Scientist: The target is a gamma-butyrobetaine hydroxylase-like N-terminal domain-containing protein from Candidatus Lambdaproteobacteria.

Target sequence: MARMPLQFRTKEVFYDGKVNILYQDGTLARFEYFSLRCACVCASCVDEVSGEKILDDSKVAKDIHPLDSAYVGNYGLRIHWSDGHDTGIYNFRWLRESFPHESEKVN

Starting nanobody, numbered sequentially like the target: QVQLVESGGGLVRTGGSLRLSCAASGSSIRNYVAKWYRQAPGLQREWIATINPFGEVTYASSVEGRFTGSRENEETVYLYLNNLEPEDTAVYYCEVILPNTPDYYWGQGTQVTVSS

Predicted complex (target, then binder):
């Protein structure tokens, strides 16, 4: 199977008050913690059958933040959030393609 | 596990319109990104449009203003082709990118032929 194109592979993930994903083509995506927590599409946050959003954004603490994180293979990121939520995987390609306004070219 | 079927292609005269469909079948899928591409004989595959999970669409400059993407529901997306020209002749493909796995899927394509 061919490798994922460089624009969808990460060079670095880091945290400075936002989740920062630097892609190998030099694009940087920056996500506010609250926004990324609310964008989770795991089975606890979105109904698998109907597709209806289960997570009520108004119940997510405004000071939500990561406690820990881990890569899932080369394709995604799992975050253990301060509300105890850790069941979602954030696919790097999916993030980039779903939220193009959160990205910008950097050097 | 997931199969994509493009449809709606055909022969149309210059200035005509077509609606292409991309339907996912198999396991239920949700919150995916759909992308449309086309490939004319002897040319590289060209990106046309991206439809994010929320229904927002971005377009290549070559088709902006003439083509419109939309999401019908969780399993089906459309590409409306308007004001077609012979240069739009190609096989049109959709690609689906899932949020929770490394898997991505392509269909076999649907032929669009625009006659003068």

Colleague: Every structure and outcome here is a prediction, with no binding measurements behind it.

Scientist: What does Y104R do in the nanobody's CDR3?

Colleague: It is predicted to be harmful. Tyr104 only grazes the target's Arg93, and with arginine there the complex has no reliable pose. Bringing two positive charges together may be the trouble.

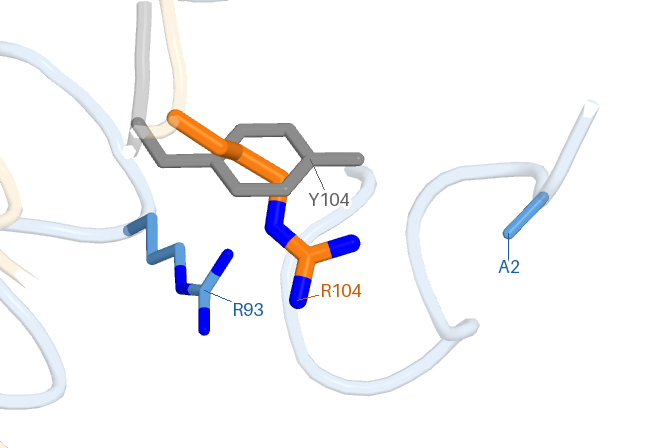
Y104R near target Ala2 and Arg93, with the old side chain gray, the new one orange and target residues blue. These views use one predicted model apiece and draw its polar contacts as dashes; the text counts only contacts that most of the models share.

Scientist: And P99G, in the same loop?

Colleague: That mutant scores far below the starting design. Pro99 rests against the target's Val41 and Trp94 and makes a backbone-to-backbone hydrogen bond with its Asn91. Glycine gives no dependable pose, plausibly because it removes both the nonpolar ring and its restraint on the backbone.

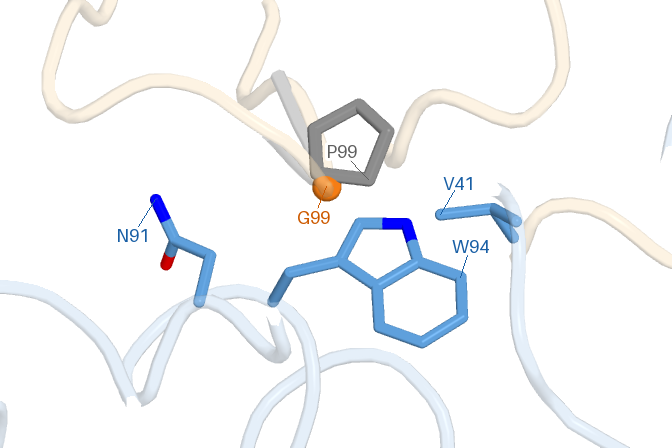
P99G with target Val41, Asn91 and Trp94.

Scientist: What about T101I?

Colleague: The swap is predicted to be harmless, with no real gain, so the current lead stays. Threonine and isoleucine both hydrogen-bond to the target's Asn91 through their backbone, which may explain why the side chain matters little.

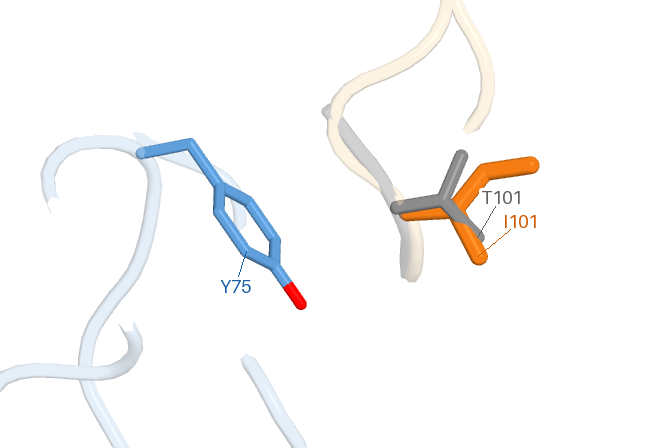
T101I beside target Tyr75.

Scientist: How does P102L fare?

Colleague: It is predicted to be very harmful. Pro102 lies against the target's Tyr75, while the leucine mutant finds no convincing placement. Proline rings sit well on aromatic side chains, and leucine may reproduce neither that fit nor the loop's shape.

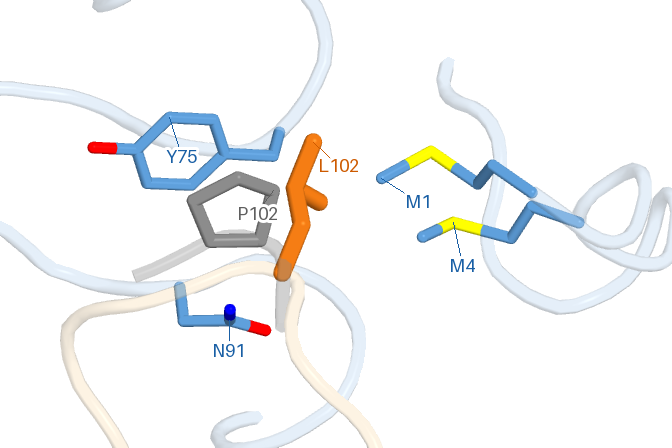
P102L with target Met1, Met4, Tyr75 and Asn91.

Scientist: Suppose V33S in CDR1 comes with N100W in CDR3.

Colleague: Together they score far below the current lead. Val33 nestles against the target's Trp94, Glu97 and Ser98, while Asn100 just brushes its Val41, Tyr75 and Ile89. The mutant's pose is uncertain. Serine may give up useful packing, or tryptophan may be too bulky, but their effects can't be separated.

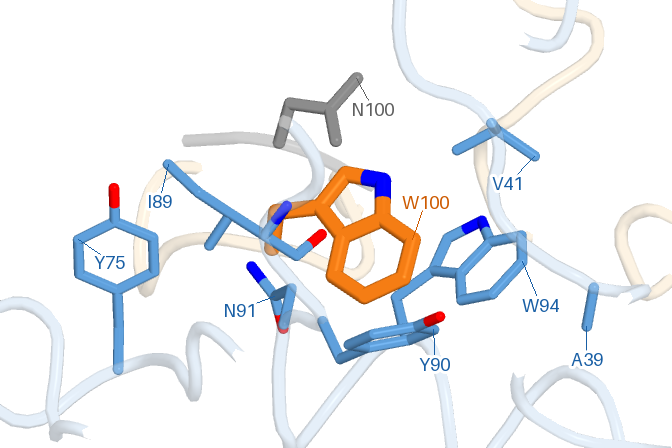
N100W, laid onto the earlier design's pose, with target Val41, Tyr75, Ile89 and Asn91.

Scientist: And P53Y in CDR2, together with Y104L?

Colleague: That pair is predicted to be harmful. Pro53 sits against the target's Trp94 and Ser98, and Tyr104 is only marginally in contact with its Arg93. No trustworthy pose remains. Tyrosine might crowd the space that proline fills, though the leucine could also contribute.

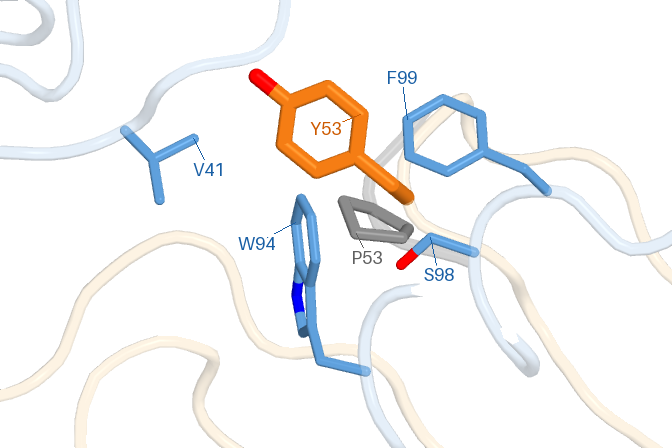
P53Y, laid onto the earlier design's pose, with target Val41, Trp94, Ser98 and Phe99.

Scientist: What happens with Y104Q?

Colleague: It scores above the starting design and becomes the current lead. Glutamine skims the target's Arg93 just as tyrosine does, so the contacts at this position don't explain the gain. A neutral, polar side chain may simply suit this edge of the interface.

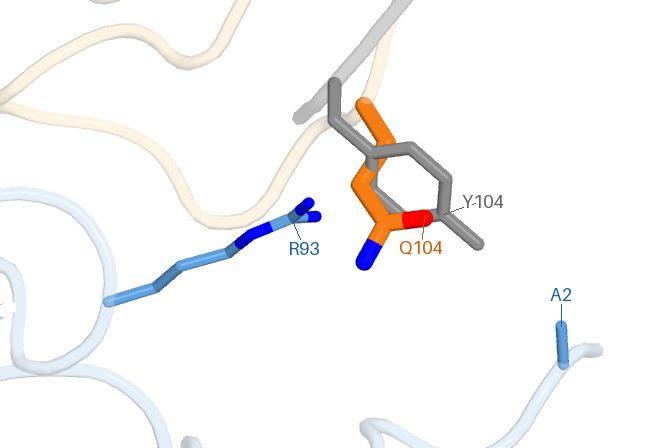
Y104Q near target Ala2 and Arg93.

Scientist: With Gln104 in place, what does P99A do?

Colleague: The swap is predicted to be very harmful. Pro99's contacts with the target's Val41, Trp94 and Asn91 give way to an unsettled pose. Alanine is less flexible than glycine, but a methyl group apparently can't stand in for the ring.

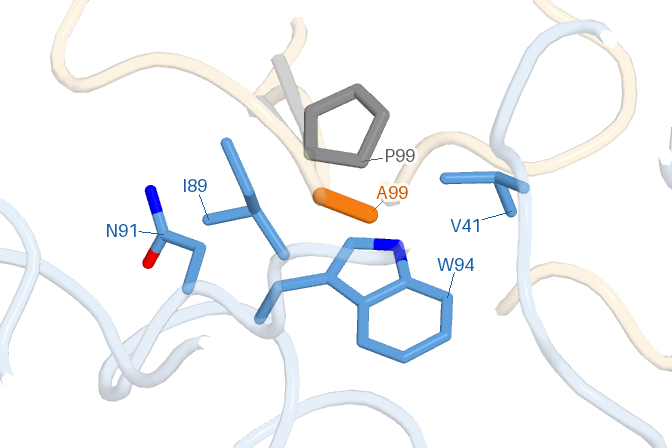
P99A with target Val41, Ile89, Asn91 and Trp94.

Scientist: How about N52I in CDR2 with I97G in CDR3?

Colleague: This mutant falls far below the current lead. Asn52 touches the target's Ser98 and hydrogen-bonds to its backbone, and Ile97 leans on the target's Arg93 and Trp94. The mutant has no credible pose. Isoleucine can't make that side-chain hydrogen bond and glycine has no side chain to pack, so either loss could matter.

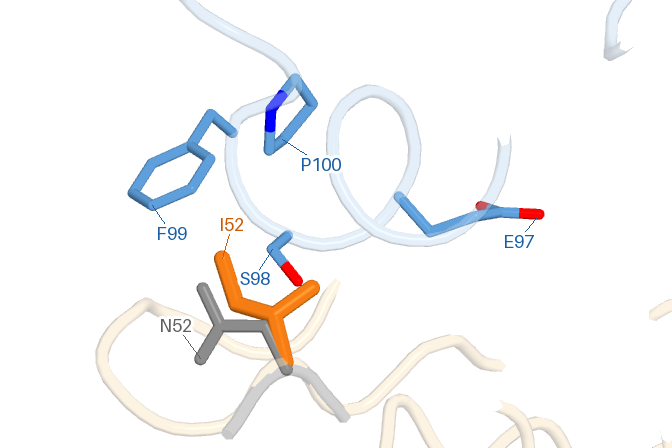
N52I, laid onto the earlier design's pose, with target Glu97, Ser98, Phe99 and Pro100.

Scientist: What about E95F, at the start of CDR3?

Colleague: It is predicted to be very harmful. Glu95 forms a salt bridge with the target's Arg93, and phenylalanine leaves the pose in doubt. The binder's Lys35 is also close to that arginine, so the glutamate may be offsetting two neighboring positive charges.

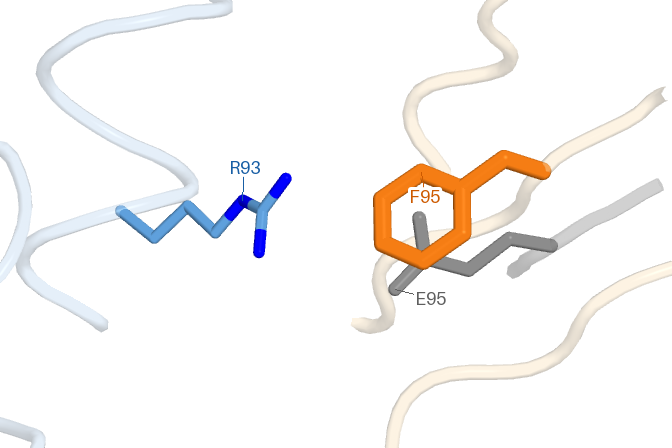
E95F facing target Arg93.

Scientist: And P102V?

Colleague: Valine scores far below proline. The packing against the target's Tyr75 is replaced by no clear binding arrangement. Since valine is close to proline in size, a compact nonpolar side chain seems insufficient.

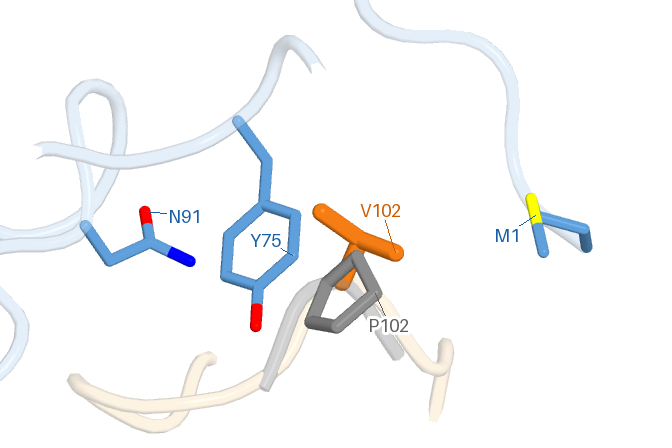
P102V with target Met1, Tyr75 and Asn91.

Scientist: Then P102Y?

Colleague: That too is predicted to be very harmful. Tyrosine could in principle stack with the target's Tyr75, where Pro102 sits, but no reliable pose emerges. Leucine, valine and tyrosine all lack proline's backbone constraint, which may be the common cause.

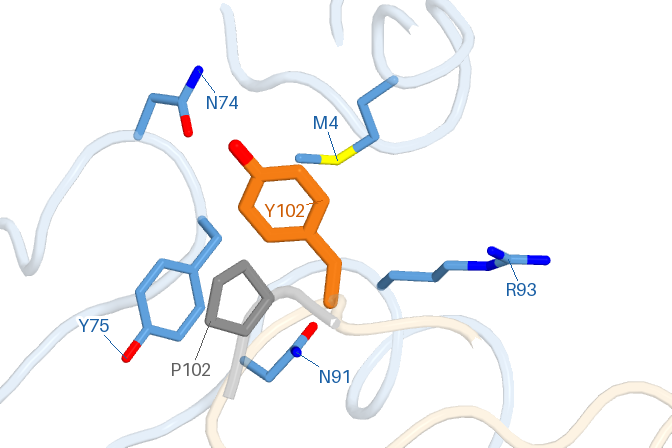
P102Y, laid onto the earlier design's pose, with target Asn74, Tyr75, Asn91 and Arg93.

Scientist: What comes of T50K in CDR2 plus N100V?

Colleague: The pair scores far below the current lead. In that lead, Thr50 lightly touches the target's Glu97, and Asn100's backbone hydrogen-bonds to its Tyr75. The mutant can't be placed with confidence. Lysine might compete with the binder's Lys35, which already pairs with that glutamate, or branched valine might distort the loop. Neither swap is isolated.

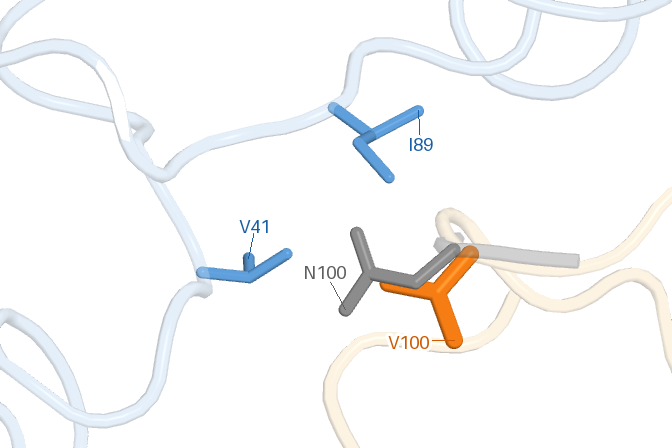
N100V beside target Val41 and Ile89.

Scientist: And L98I together with P99Y?

Colleague: They are predicted to be very harmful. Leu98 and Pro99 both make backbone hydrogen bonds to the target's Asn91, with the proline also covering its Val41 and Trp94. The mutant lacks a dependable pose. The other Pro99 swaps make tyrosine a suspect, but isoleucine may share the blame.

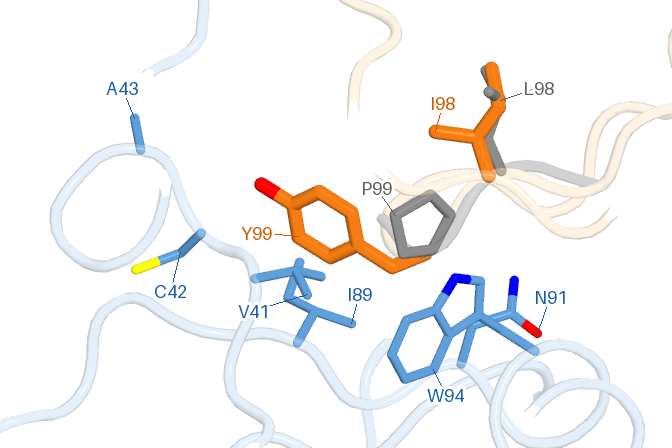
P99Y and L98I with target Val41, Cys42, Asn91 and Trp94.

Scientist: What does P99K do alone?

Colleague: It lands far below the current lead, again without a convincing pose. Lysine removes the ring and would bring a charge to the nonpolar patch that Pro99 covers, the target's Val41 and Trp94. That probably compounds the loss of rigidity.

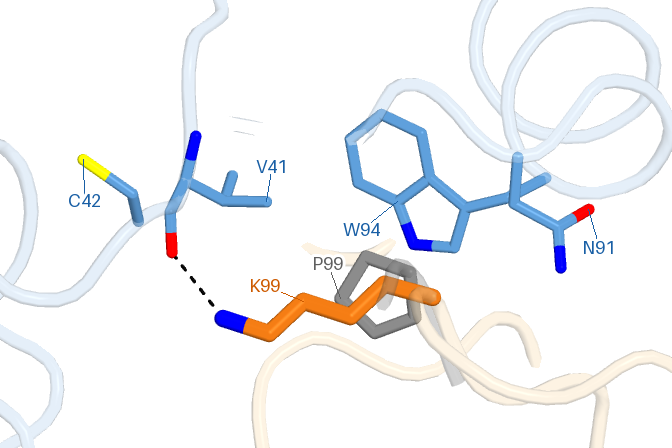
P99K with target Val41, Cys42, Asn91 and Trp94.

Scientist: How does N100M turn out?

Colleague: It is predicted to be very helpful and becomes the current lead. Methionine keeps Asn100's backbone hydrogen bond to the target's Tyr75 and adds packing against its Val41, Cys42, Gly88 and Ile89. A flexible, unbranched, nonpolar side chain seems to settle into this patch. Bulky tryptophan and short, branched valine may fit less well, though each came with a second swap.

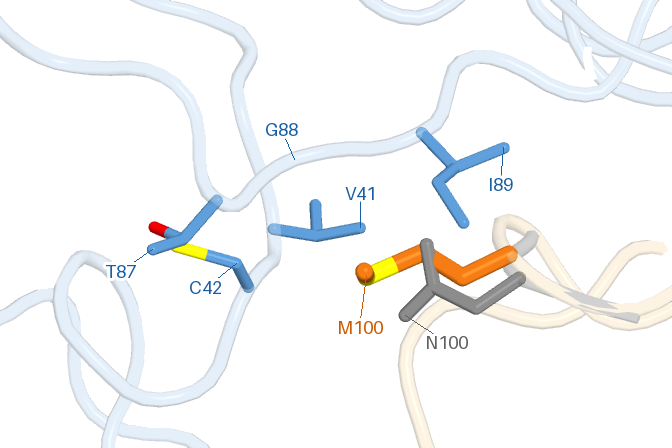
N100M with target Val41, Cys42, Thr87, Gly88 and Ile89.

Scientist: With Met100 carried forward, what about P99L?

Colleague: It scores far below the current lead. Leucine is nonpolar enough for the target's Val41 and Trp94, yet it yields no settled pose. That suggests proline supplies a particular shape, perhaps also positioning the backbone for the target's Asn91.

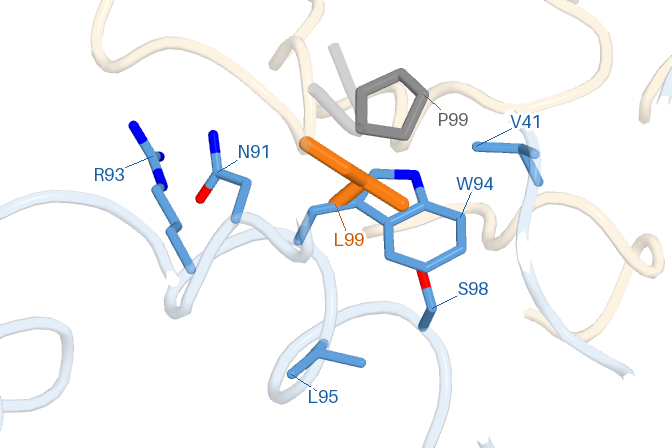
P99L, laid onto the earlier design's pose, with target Val41, Asn91, Trp94 and Ser98.

Scientist: And A34V in CDR1 with N52T in CDR2?

Colleague: The pair is predicted to be helpful and becomes the current lead. Neither Ala34 nor Val34 makes a lasting target contact. Thr52 still rests on the target's Ser98 but loses asparagine's backbone-directed hydrogen bond, so that bond appears dispensable.

Elsewhere, the binder's Ser28 now touches the target's Ser50 and hydrogen-bonds to its backbone, and the binder's Asn31 gains a hydrogen bond to the backbone of target Gly51. A small shift in CDR1 could explain this, but neither swap can take the credit alone.

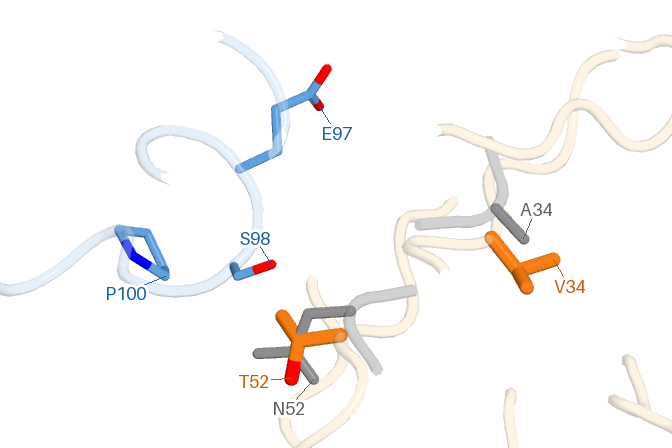
N52T and A34V with target Glu97, Ser98 and Pro100.

Scientist: Which design is best overall?

Colleague: The one carrying A34V, N52T, N100M and Y104Q. It scores far above the start and has a confidently predicted interface.

Final sequence: QVQLVESGGGLVRTGGSLRLSCAASGSSIRNYVVKWYRQAPGLQREWIATITPFGEVTYASSVEGRFTGSRENEETVYLYLNNLEPEDTAVYYCEVILPMTPDQYWGQGTQVTVSS

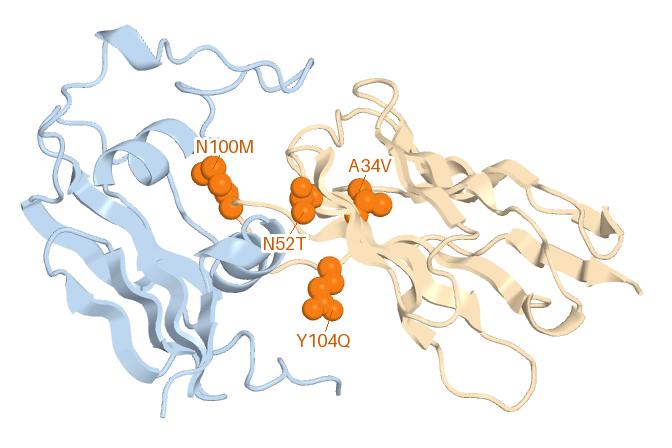
The whole final complex, with the target pale blue, the binder pale orange and side chains that differ from the start as orange spheres.

Scientist: So what does this target want from a binder?

Colleague: The predictions favor a CDR3 that keeps Pro99 against the target's Val41 and Trp94, and Pro102 against its Tyr75. Between them, they favor flexible, nonpolar methionine at 100, reaching the target's Val41, Cys42, Gly88 and Ile89. Binder residues 98, 99 and 101 hold the target's Asn91 through their backbones, and 101 accepts either threonine or isoleucine.

Along the target's helix, the modelled interface pairs binder Glu95 with target Arg93 and binder Lys35 with target Glu97. The binder's Val33, Pro53, Phe54 and Ile97 surround the target's Trp94, although none is changed on its own. Neutral glutamine is favored at binder position 104, and Val34 with Thr52 is favored as a pair.

The predictions argue against replacing either CDR3 proline, trading the binder's Glu95 for an aromatic residue, or putting arginine at 104 beside the target's Arg93.